Student: The target is a DsbA family protein from Streptomyces, and the binder is a 77-residue minibinder.

Target sequence: MNAPNPILDVWCELQCPDCRSALDDLRALRERYGDRVELRLRHFPLEKHKHSFAGAQAAEEAFAQGKGWPYVEAVLGRVEEFDRKGEAFLVEVAGELGLDAEEFDTALVDGRHILIVDADQAEGKVIGVTGTPTYEIGGELLHGGKSQEGLRERIEAIADRLLAEQA

Starting binder sequence: MRVTFRRRNPRAVLIVYLEGERFVVIQQPNGIVNVKRISTGEVADLEVEGLSLDSPDEELERIAARAAEEALREFRQ

Computed backbone of the complex, before any changes:
Amino acid sequence: MNAPNPILDVWCELQCPDCRSALDDLRALRERYGDRVELRLRHFPLEKHKHSFAGAQAAEEAFAQGKGWPYVEAVLGRVEEFDRKGEAFLVEVAGELGLDAEEFDTALVDGRHILIVDADQAEGKVIGVTGTPTYEIGGELLHGGKSQEGLRERIEAIADRLLAEQA
Amino acid sequence: MRVTFRRRNPRAVLIVYLEGERFVVIQQPNGIVNVKRISTGEVADLEVEGLSLDSPDEELERIAARAAEEALREFRQ
Repeated sequence: MNAPNPILDVWCELQCPDCRSALDDLRALRERYGDRVELRLRHFPLEKHKHSFAGAQAAEEAFAQGKGWPYVEAVLGRVEEFDRKGEAFLVEVAGELGLDAEEFDTALVDGRHILIVDADQAEGKVIGVTGTPTYEIGGELLHGGKSQEGLRERIEAIADRLLAEQA
Repeated sequence: MRVTFRRRNPRAVLIVYLEGERFVVIQQPNGIVNVKRISTGEVADLEVEGLSLDSPDEELERIAARAAEEALREFRQ
């Protein structure tokens, strides 16, 4: 079978405490599957979080510079600082990770990532994403907001099934 | 009019620039096409007979452009 690798999409935004709670699962999933399952960050900024859209643009720039997941983990791990400091925090974390801070600061204001973020949010709304984190794999949409207990195991069951069907 | 292709899996997602506006066009495997007008948040749903996500990029782009034009006419009514 020549089917492409399964894709695990996670709709997320960087001011979300529940997305912070998901970090251990996301890390474990990346370790378990490697390249066999493509883990993609999908932007779903929430209007109730003032800096959510800027955070999404920052994540895109960090991915463009090759340190996307470390950046996402660093920002989510310090979400209270992000809430308090706003966009300045996004640039601070980029500097801490050795990203090009001048290019990063420019990317937050010149609009280069706006369409990617808008497109992700539009797609999420169309397919039924209503909050973050939300996972999509194998045609199933899995909401992780209130409780994430057992969620990784469910994702793994679906991923394992999809990979076995390829064999 | 300009069309840019964002992704094809699991749905085709394209951006259409039309009359100074931006539209997100989502082409689903079942033939449903969703068009969102970014400036207003308005959404139109269209059915496209024979839509295949295996089609060449250029065909999916033409479908997206037509869908955006039709949606804009509906939004302006």

How does this design sit on the target?

Tutor: The structures and binding effects here are all model predictions, and experiments might show something different. The binder lays its strands across a target helix. Binder Arg6, Val13, Tyr17, Arg22, Val24, Ile26, Asn34 and Lys36 meet a stretch from target Leu115 to Val126. Binder Arg7 forms salt bridges with target Asp120 and Glu123, and binder Arg11 with target Glu123 and Glu136. In a binder loop, Asn9 makes a backbone hydrogen bond to target Arg40.

The starting design is our first baseline, and any variant that improves on the baseline replaces it.

Student: What happens with binder Gln28 to Gly and Asn34 to Glu together?

Tutor: Gln28, on the third strand, only grazes target Val126, while Asn34, on the fourth, rests against it. The pair is predicted to destabilize the complex, so neither edit is kept. The variant has no reliable placement on the target. Glycine may loosen the strand, and glutamate may be uncomfortable beside a nonpolar valine, but their effects can't be separated.

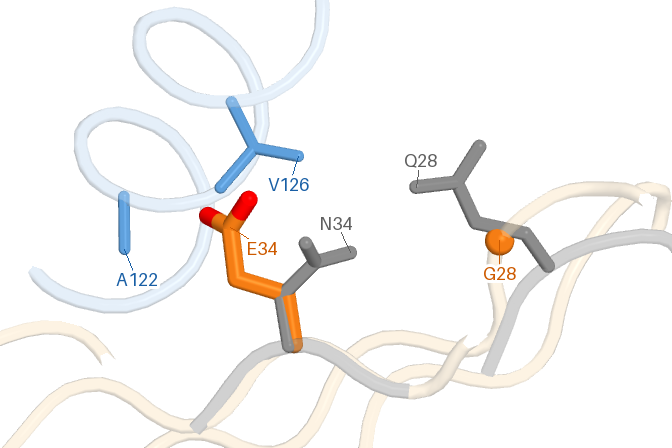
Binder Gln28 to Gly and Asn34 to Glu are overlaid on the baseline pose near target Ala122 and Val126, with old side chains gray, new ones orange and target residues blue. These views use one predicted model apiece and draw its polar contacts as dashes; the text goes by what most predictions agree on, which may be fewer bonds.

Student: What about binder Asn9 to Arg?

Tutor: Besides its backbone bond to target Arg40, this loop residue touches target Ile7. The edit is predicted to stabilize the complex greatly, and the variant becomes the baseline. Arg9 keeps both contacts, reaches target Pro4 and hydrogen bonds to the backbone of target Asn5. Its long side chain probably supplies nonpolar surface while carrying a hydrogen bond donor out to the target's N-terminal loop.

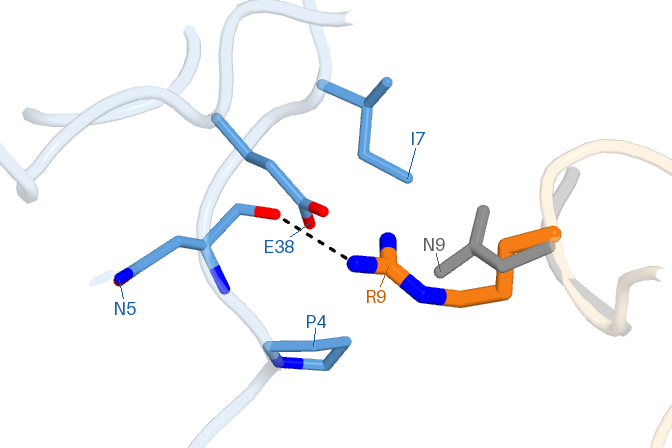
Binder Asn9 to Arg is shown with target Pro4, Asn5, Ile7 and Glu38.

Student: And binder Arg9 to Pro with Ile38 to Leu?

Tutor: Arg9 has the contacts just described, and Ile38, in another loop, brushes target Leu115 and Asp118. Together the edits are predicted to destabilize the complex, and the baseline stays. Pro9 retains target Ile7 and the bond to Arg40 but loses Pro4 and Asn5, while Leu38 settles against target Asp118. The lost reach at position 9 is a plausible cause, though this pair alone can't establish it.

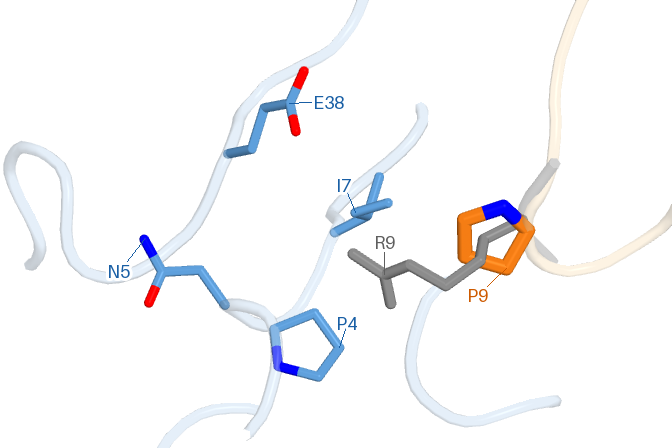
Binder Arg9 to Pro appears beside target Pro4, Asn5, Ile7 and Glu38.

Student: How do binder Arg6 to His and Arg7 to Asp fare?

Tutor: Both sit on the first strand. Arg6 touches target Ile116. Arg7 bridges to target Asp120 and Glu123 while lying against target Arg40 and Arg42, which share its charge. This variant is predicted to destabilize the complex severely and is dropped. His6 keeps target Ile116, adds Ala119 and hydrogen bonds to Asp120. Asp7 pairs with the two target arginines, but gives up the original bridges and sits near the negative target Glu123. The new pairings may be a poor exchange for the old, although His6 could also contribute.

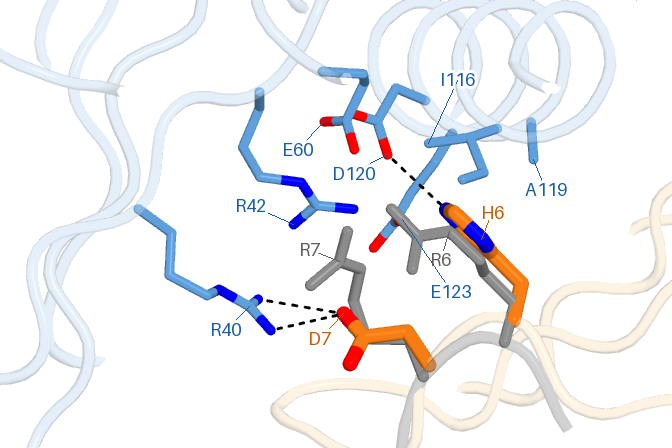
Binder Arg6 to His and Arg7 to Asp are shown among target Arg40, Arg42, Glu60, Ile116, Ala119, Asp120 and Glu123.

Student: What does binder Arg7 to Pro do?

Tutor: It replaces that same arginine between the target's acidic and basic residues. On its own, the edit is predicted to destabilize the complex greatly, so Arg7 stays. No dependable binding arrangement emerges. Proline can't form salt bridges and lacks the backbone hydrogen used in strand pairing, so both the interface and the fold may suffer.

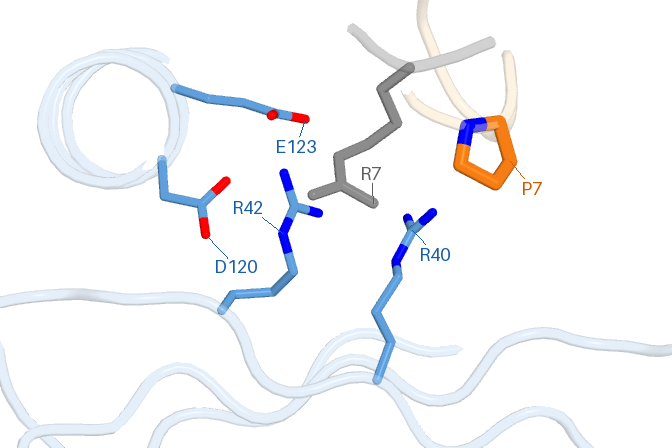
Binder Arg7 to Pro is drawn with target Arg40, Arg42, Asp120 and Glu123.

Student: Suppose binder Arg9 to Pro is made alone?

Tutor: The baseline arginine meets target Pro4, Asn5, Ile7 and Arg40. Replacing it is predicted to destabilize the complex strongly, and the edit is discarded. Again proline holds only target Ile7 and the backbone bond to Arg40, which points to the value of arginine's reach. The setback is milder when Ile38 to Leu accompanies it, suggesting that leucine offsets some of the loss.

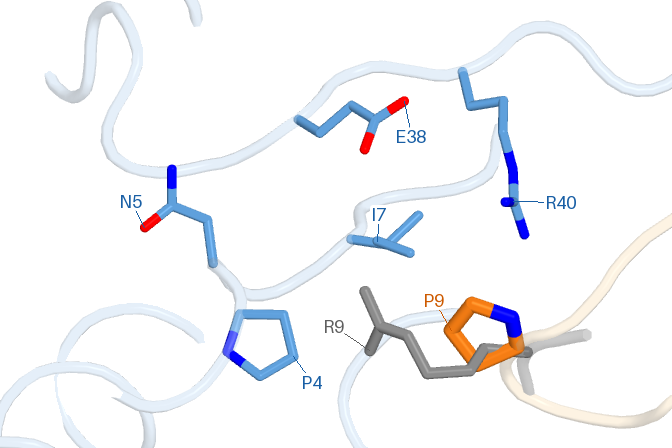
Binder Arg9 to Pro is shown near target Pro4, Asn5, Ile7, Glu38 and Arg40.

Student: What about binder Arg9 to Leu with Tyr17 to Ser?

Tutor: Arg9 reaches the target's N-terminal loop, while Tyr17, on the second strand, only skims target Leu115 in this baseline. The combination is predicted to destabilize the complex substantially and isn't carried forward. Leu9 keeps target Pro4 and the bond to Arg40 but loses Ile7 and Asn5. Ser17 makes no lasting contact, and binder Arg11 is no longer close to target Arg42. Leucine's lack of a hydrogen bonding tip may matter, but so may removing the tyrosine ring.

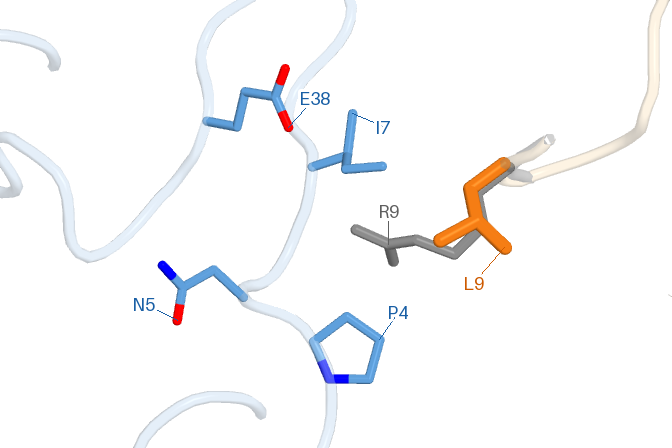
Binder Arg9 to Leu is drawn beside target Pro4, Asn5, Ile7 and Glu38.

Student: How does binder Arg11 to Lys compare?

Tutor: Arg11, in a loop, lies against target Glu123 and Ile127 and bridges to Glu123 and Glu136, with target Arg42 nearby. Lysine is predicted to destabilize the complex greatly, so the baseline holds. The variant's position on the target is uncertain. Positive charge alone seems insufficient, perhaps because arginine's broad, flat tip can engage both glutamates in a way lysine's single amine can't.

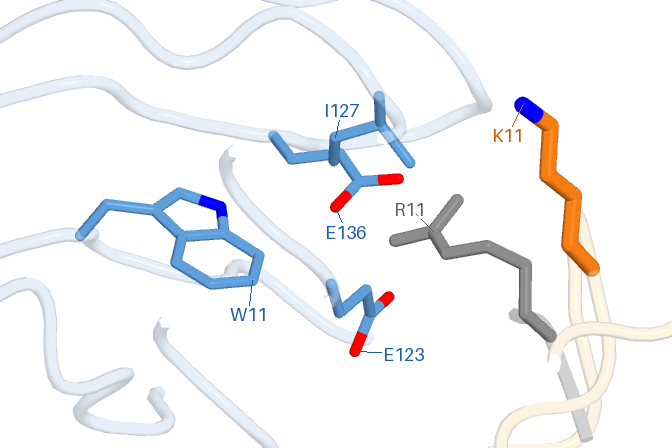
Binder Arg11 to Lys appears with target Trp11, Glu123, Ile127 and Glu136.

Student: And binder Arg22 to Tyr?

Tutor: Arg22, on the third strand, leans on target Leu115. This edit is predicted to stabilize the complex strongly, and Tyr22 joins Arg9 in the baseline. Tyrosine touches the same leucine, so no new partner explains the gain. An aromatic ring probably covers that hydrophobic side chain better than a flexible, charged arginine does.

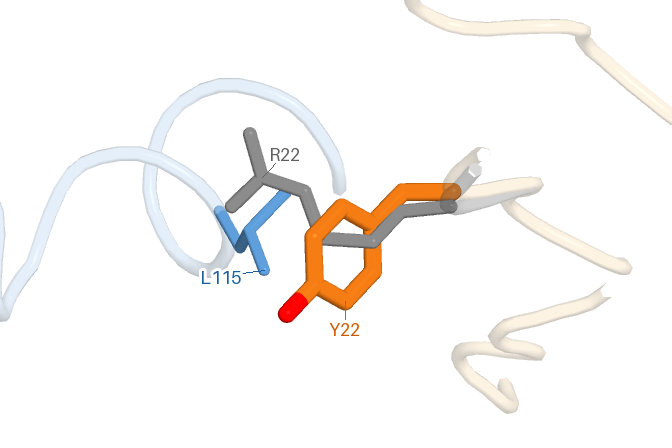
Binder Arg22 to Tyr is shown next to target Leu115.

Student: What follows from binder Val13 to Asn and Ile38 to Lys?

Tutor: Val13, on the second strand, sits against target Glu123, and Ile38 lightly touches target Asp118. These edits are predicted to destabilize the complex severely, and both are left behind. The binder shifts: Asn13 now meets target Ile114, Lys38 finds no steady partner, and binder Ile26 loses target Val126. Replacing a compact, strand-favoring valine with a polar residue may upset the fit, though the lysine could share responsibility.

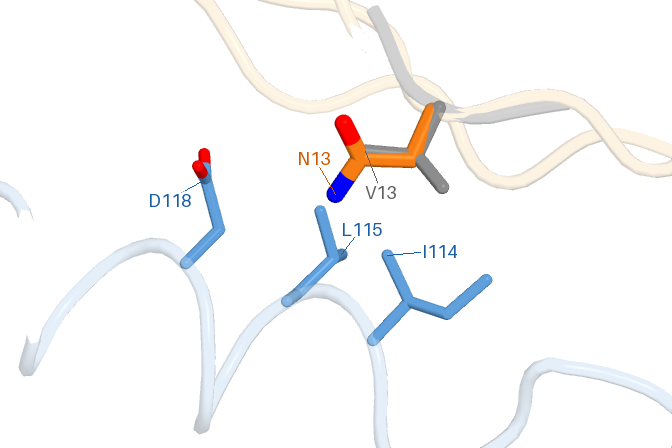
Binder Val13 to Asn is shown with target Ile114, Leu115 and Asp118, with the baseline binder overlaid on the variant's pose.

Student: What about binder Arg11 to Tyr?

Tutor: Arg11 still links target Glu123 and Glu136 and touches Ile127. Tyrosine here is predicted to destabilize the complex greatly, so arginine remains. There is no trustworthy pose to inspect. Since neither a charged lysine nor a flat, neutral tyrosine substitutes, the site probably needs arginine's charge and shape together.

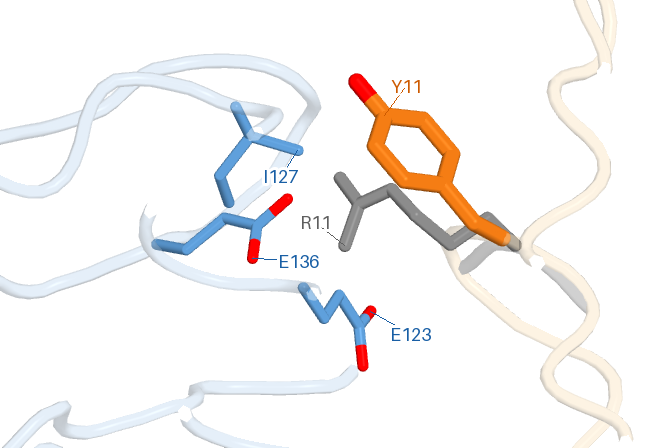
Binder Arg11 to Tyr is overlaid on the baseline pose near target Glu123, Ile127 and Glu136.

Student: How about binder Val24 to Met with Ile26 to Arg?

Tutor: Both face the target helix from the third strand, Val24 against target Ala119 and Ile26 against target Glu123 and Val126. The variant is predicted to destabilize the complex by a wide margin and is set aside. It can't be placed with confidence. Longer side chains may crowd a spot where strand and helix lie close, but either edit could be the cause.

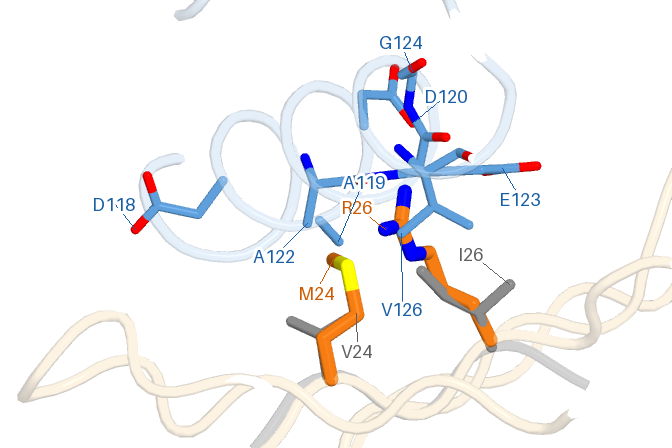
Binder Val24 to Met and Ile26 to Arg are overlaid on the baseline pose with target Asp118, Ala119, Asp120, Ala122, Glu123, Gly124 and Val126.

Student: What happens with binder Arg6 to Phe and Arg9 to Lys?

Tutor: Arg6 contacts target Ile116, and Arg9 contacts target Pro4, Asn5, Ile7 and Arg40. Changing both is predicted to destabilize the complex strongly, leaving the baseline as it is. Phe6 spreads over target Leu115, Ile116 and Ala119, but Lys9 keeps only the backbone bond to target Arg40, and binder Arg7 no longer rests on that residue. Losing the Arg9 side-chain contacts would fit the other variants at that position, though Phe6 can't be ruled out.

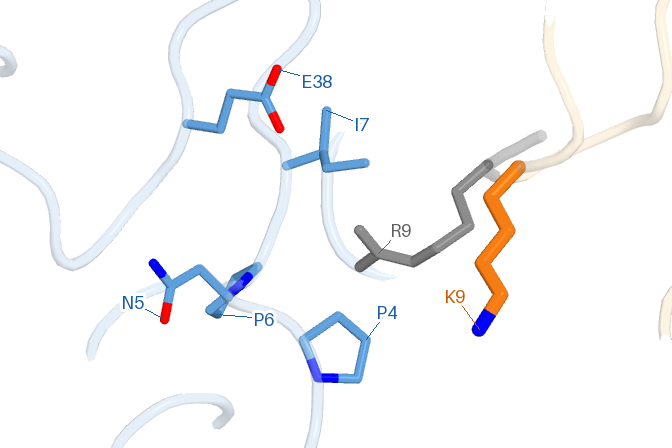
Binder Arg9 to Lys is drawn with target Pro4, Asn5, Pro6, Ile7 and Glu38.

Student: And binder Arg6 to Leu with Ile38 to Leu?

Tutor: Arg6 lies on target Ile116, while Ile38 just grazes target Asp118. The pair is predicted to stabilize the complex, and both leucines enter the baseline. Leu6 only brushes target Ala119, Leu38 makes fuller contact with target Asp118, and binder Arg7 stops resting on target Arg40. Leucine's different branching may bring position 38 closer to the helix. That agrees with the two Pro9 variants, but neither edit is isolated in this baseline.

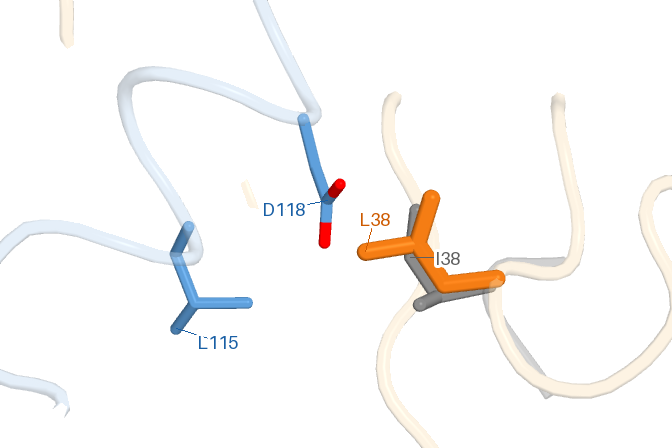
Binder Ile38 to Leu appears beside target Leu115 and Asp118.

Student: What do binder Ile26 to Tyr and Asn34 to Leu do?

Tutor: Ile26 now touches target Ala122, Glu123 and Val126, and Asn34 also meets that valine. Together these edits are predicted to destabilize the complex greatly, so neither is adopted. No convincing pose results. Tyrosine may be too bulky at position 26, as arginine may be, but both come with a second edit, so that remains an inference.

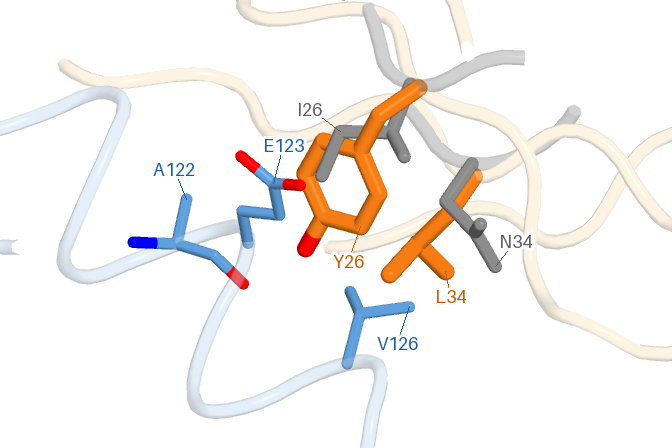
Binder Ile26 to Tyr and Asn34 to Leu are overlaid on the baseline pose near target Ala122, Glu123 and Val126.

Student: Which design comes out best overall?

Tutor: It is the binder carrying Arg6 to Leu, Asn9 to Arg, Arg22 to Tyr and Ile38 to Leu. Relative to the start, this set is predicted to stabilize the complex greatly, and the interface is modelled with confidence.

Final binder sequence: MRVTFLRRRPRAVLIVYLEGEYFVVIQQPNGIVNVKRLSTGEVADLEVEGLSLDSPDEELERIAARAAEEALREFRQ

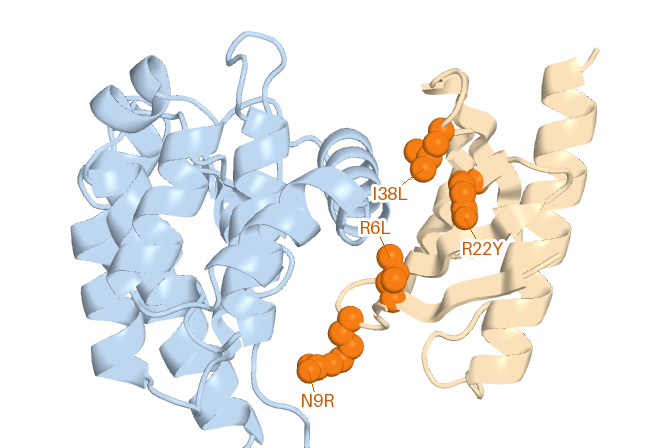
The whole final complex is shown with the target pale blue, the binder pale orange and the side chains that differ from the start as orange spheres.

Student: So what does this target want from a binder?

Tutor: The predictions favor arginine at binder positions 7, 9 and 11. Arg7 and Arg11 pair with the acidic patch of target Asp120, Glu123 and Glu136. Arg9 reaches target Pro4, Asn5 and Ile7 while keeping the backbone bond to Arg40.

Along the target helix, they favor mostly nonpolar contact: binder Tyr22 over target Leu115, and compact Val13, Val24 and Ile26 against the stretch from target Ala119 to Val126, with binder Asn34 and Lys36 alongside. Leucines at binder positions 6 and 38 are favored as a pair.

They argue against replacing the three arginines, even where lysine would preserve the charge. Less certainly, since the evidence comes from paired edits, they also discourage a polar residue at binder position 13 and long or bulky ones at 24 and 26.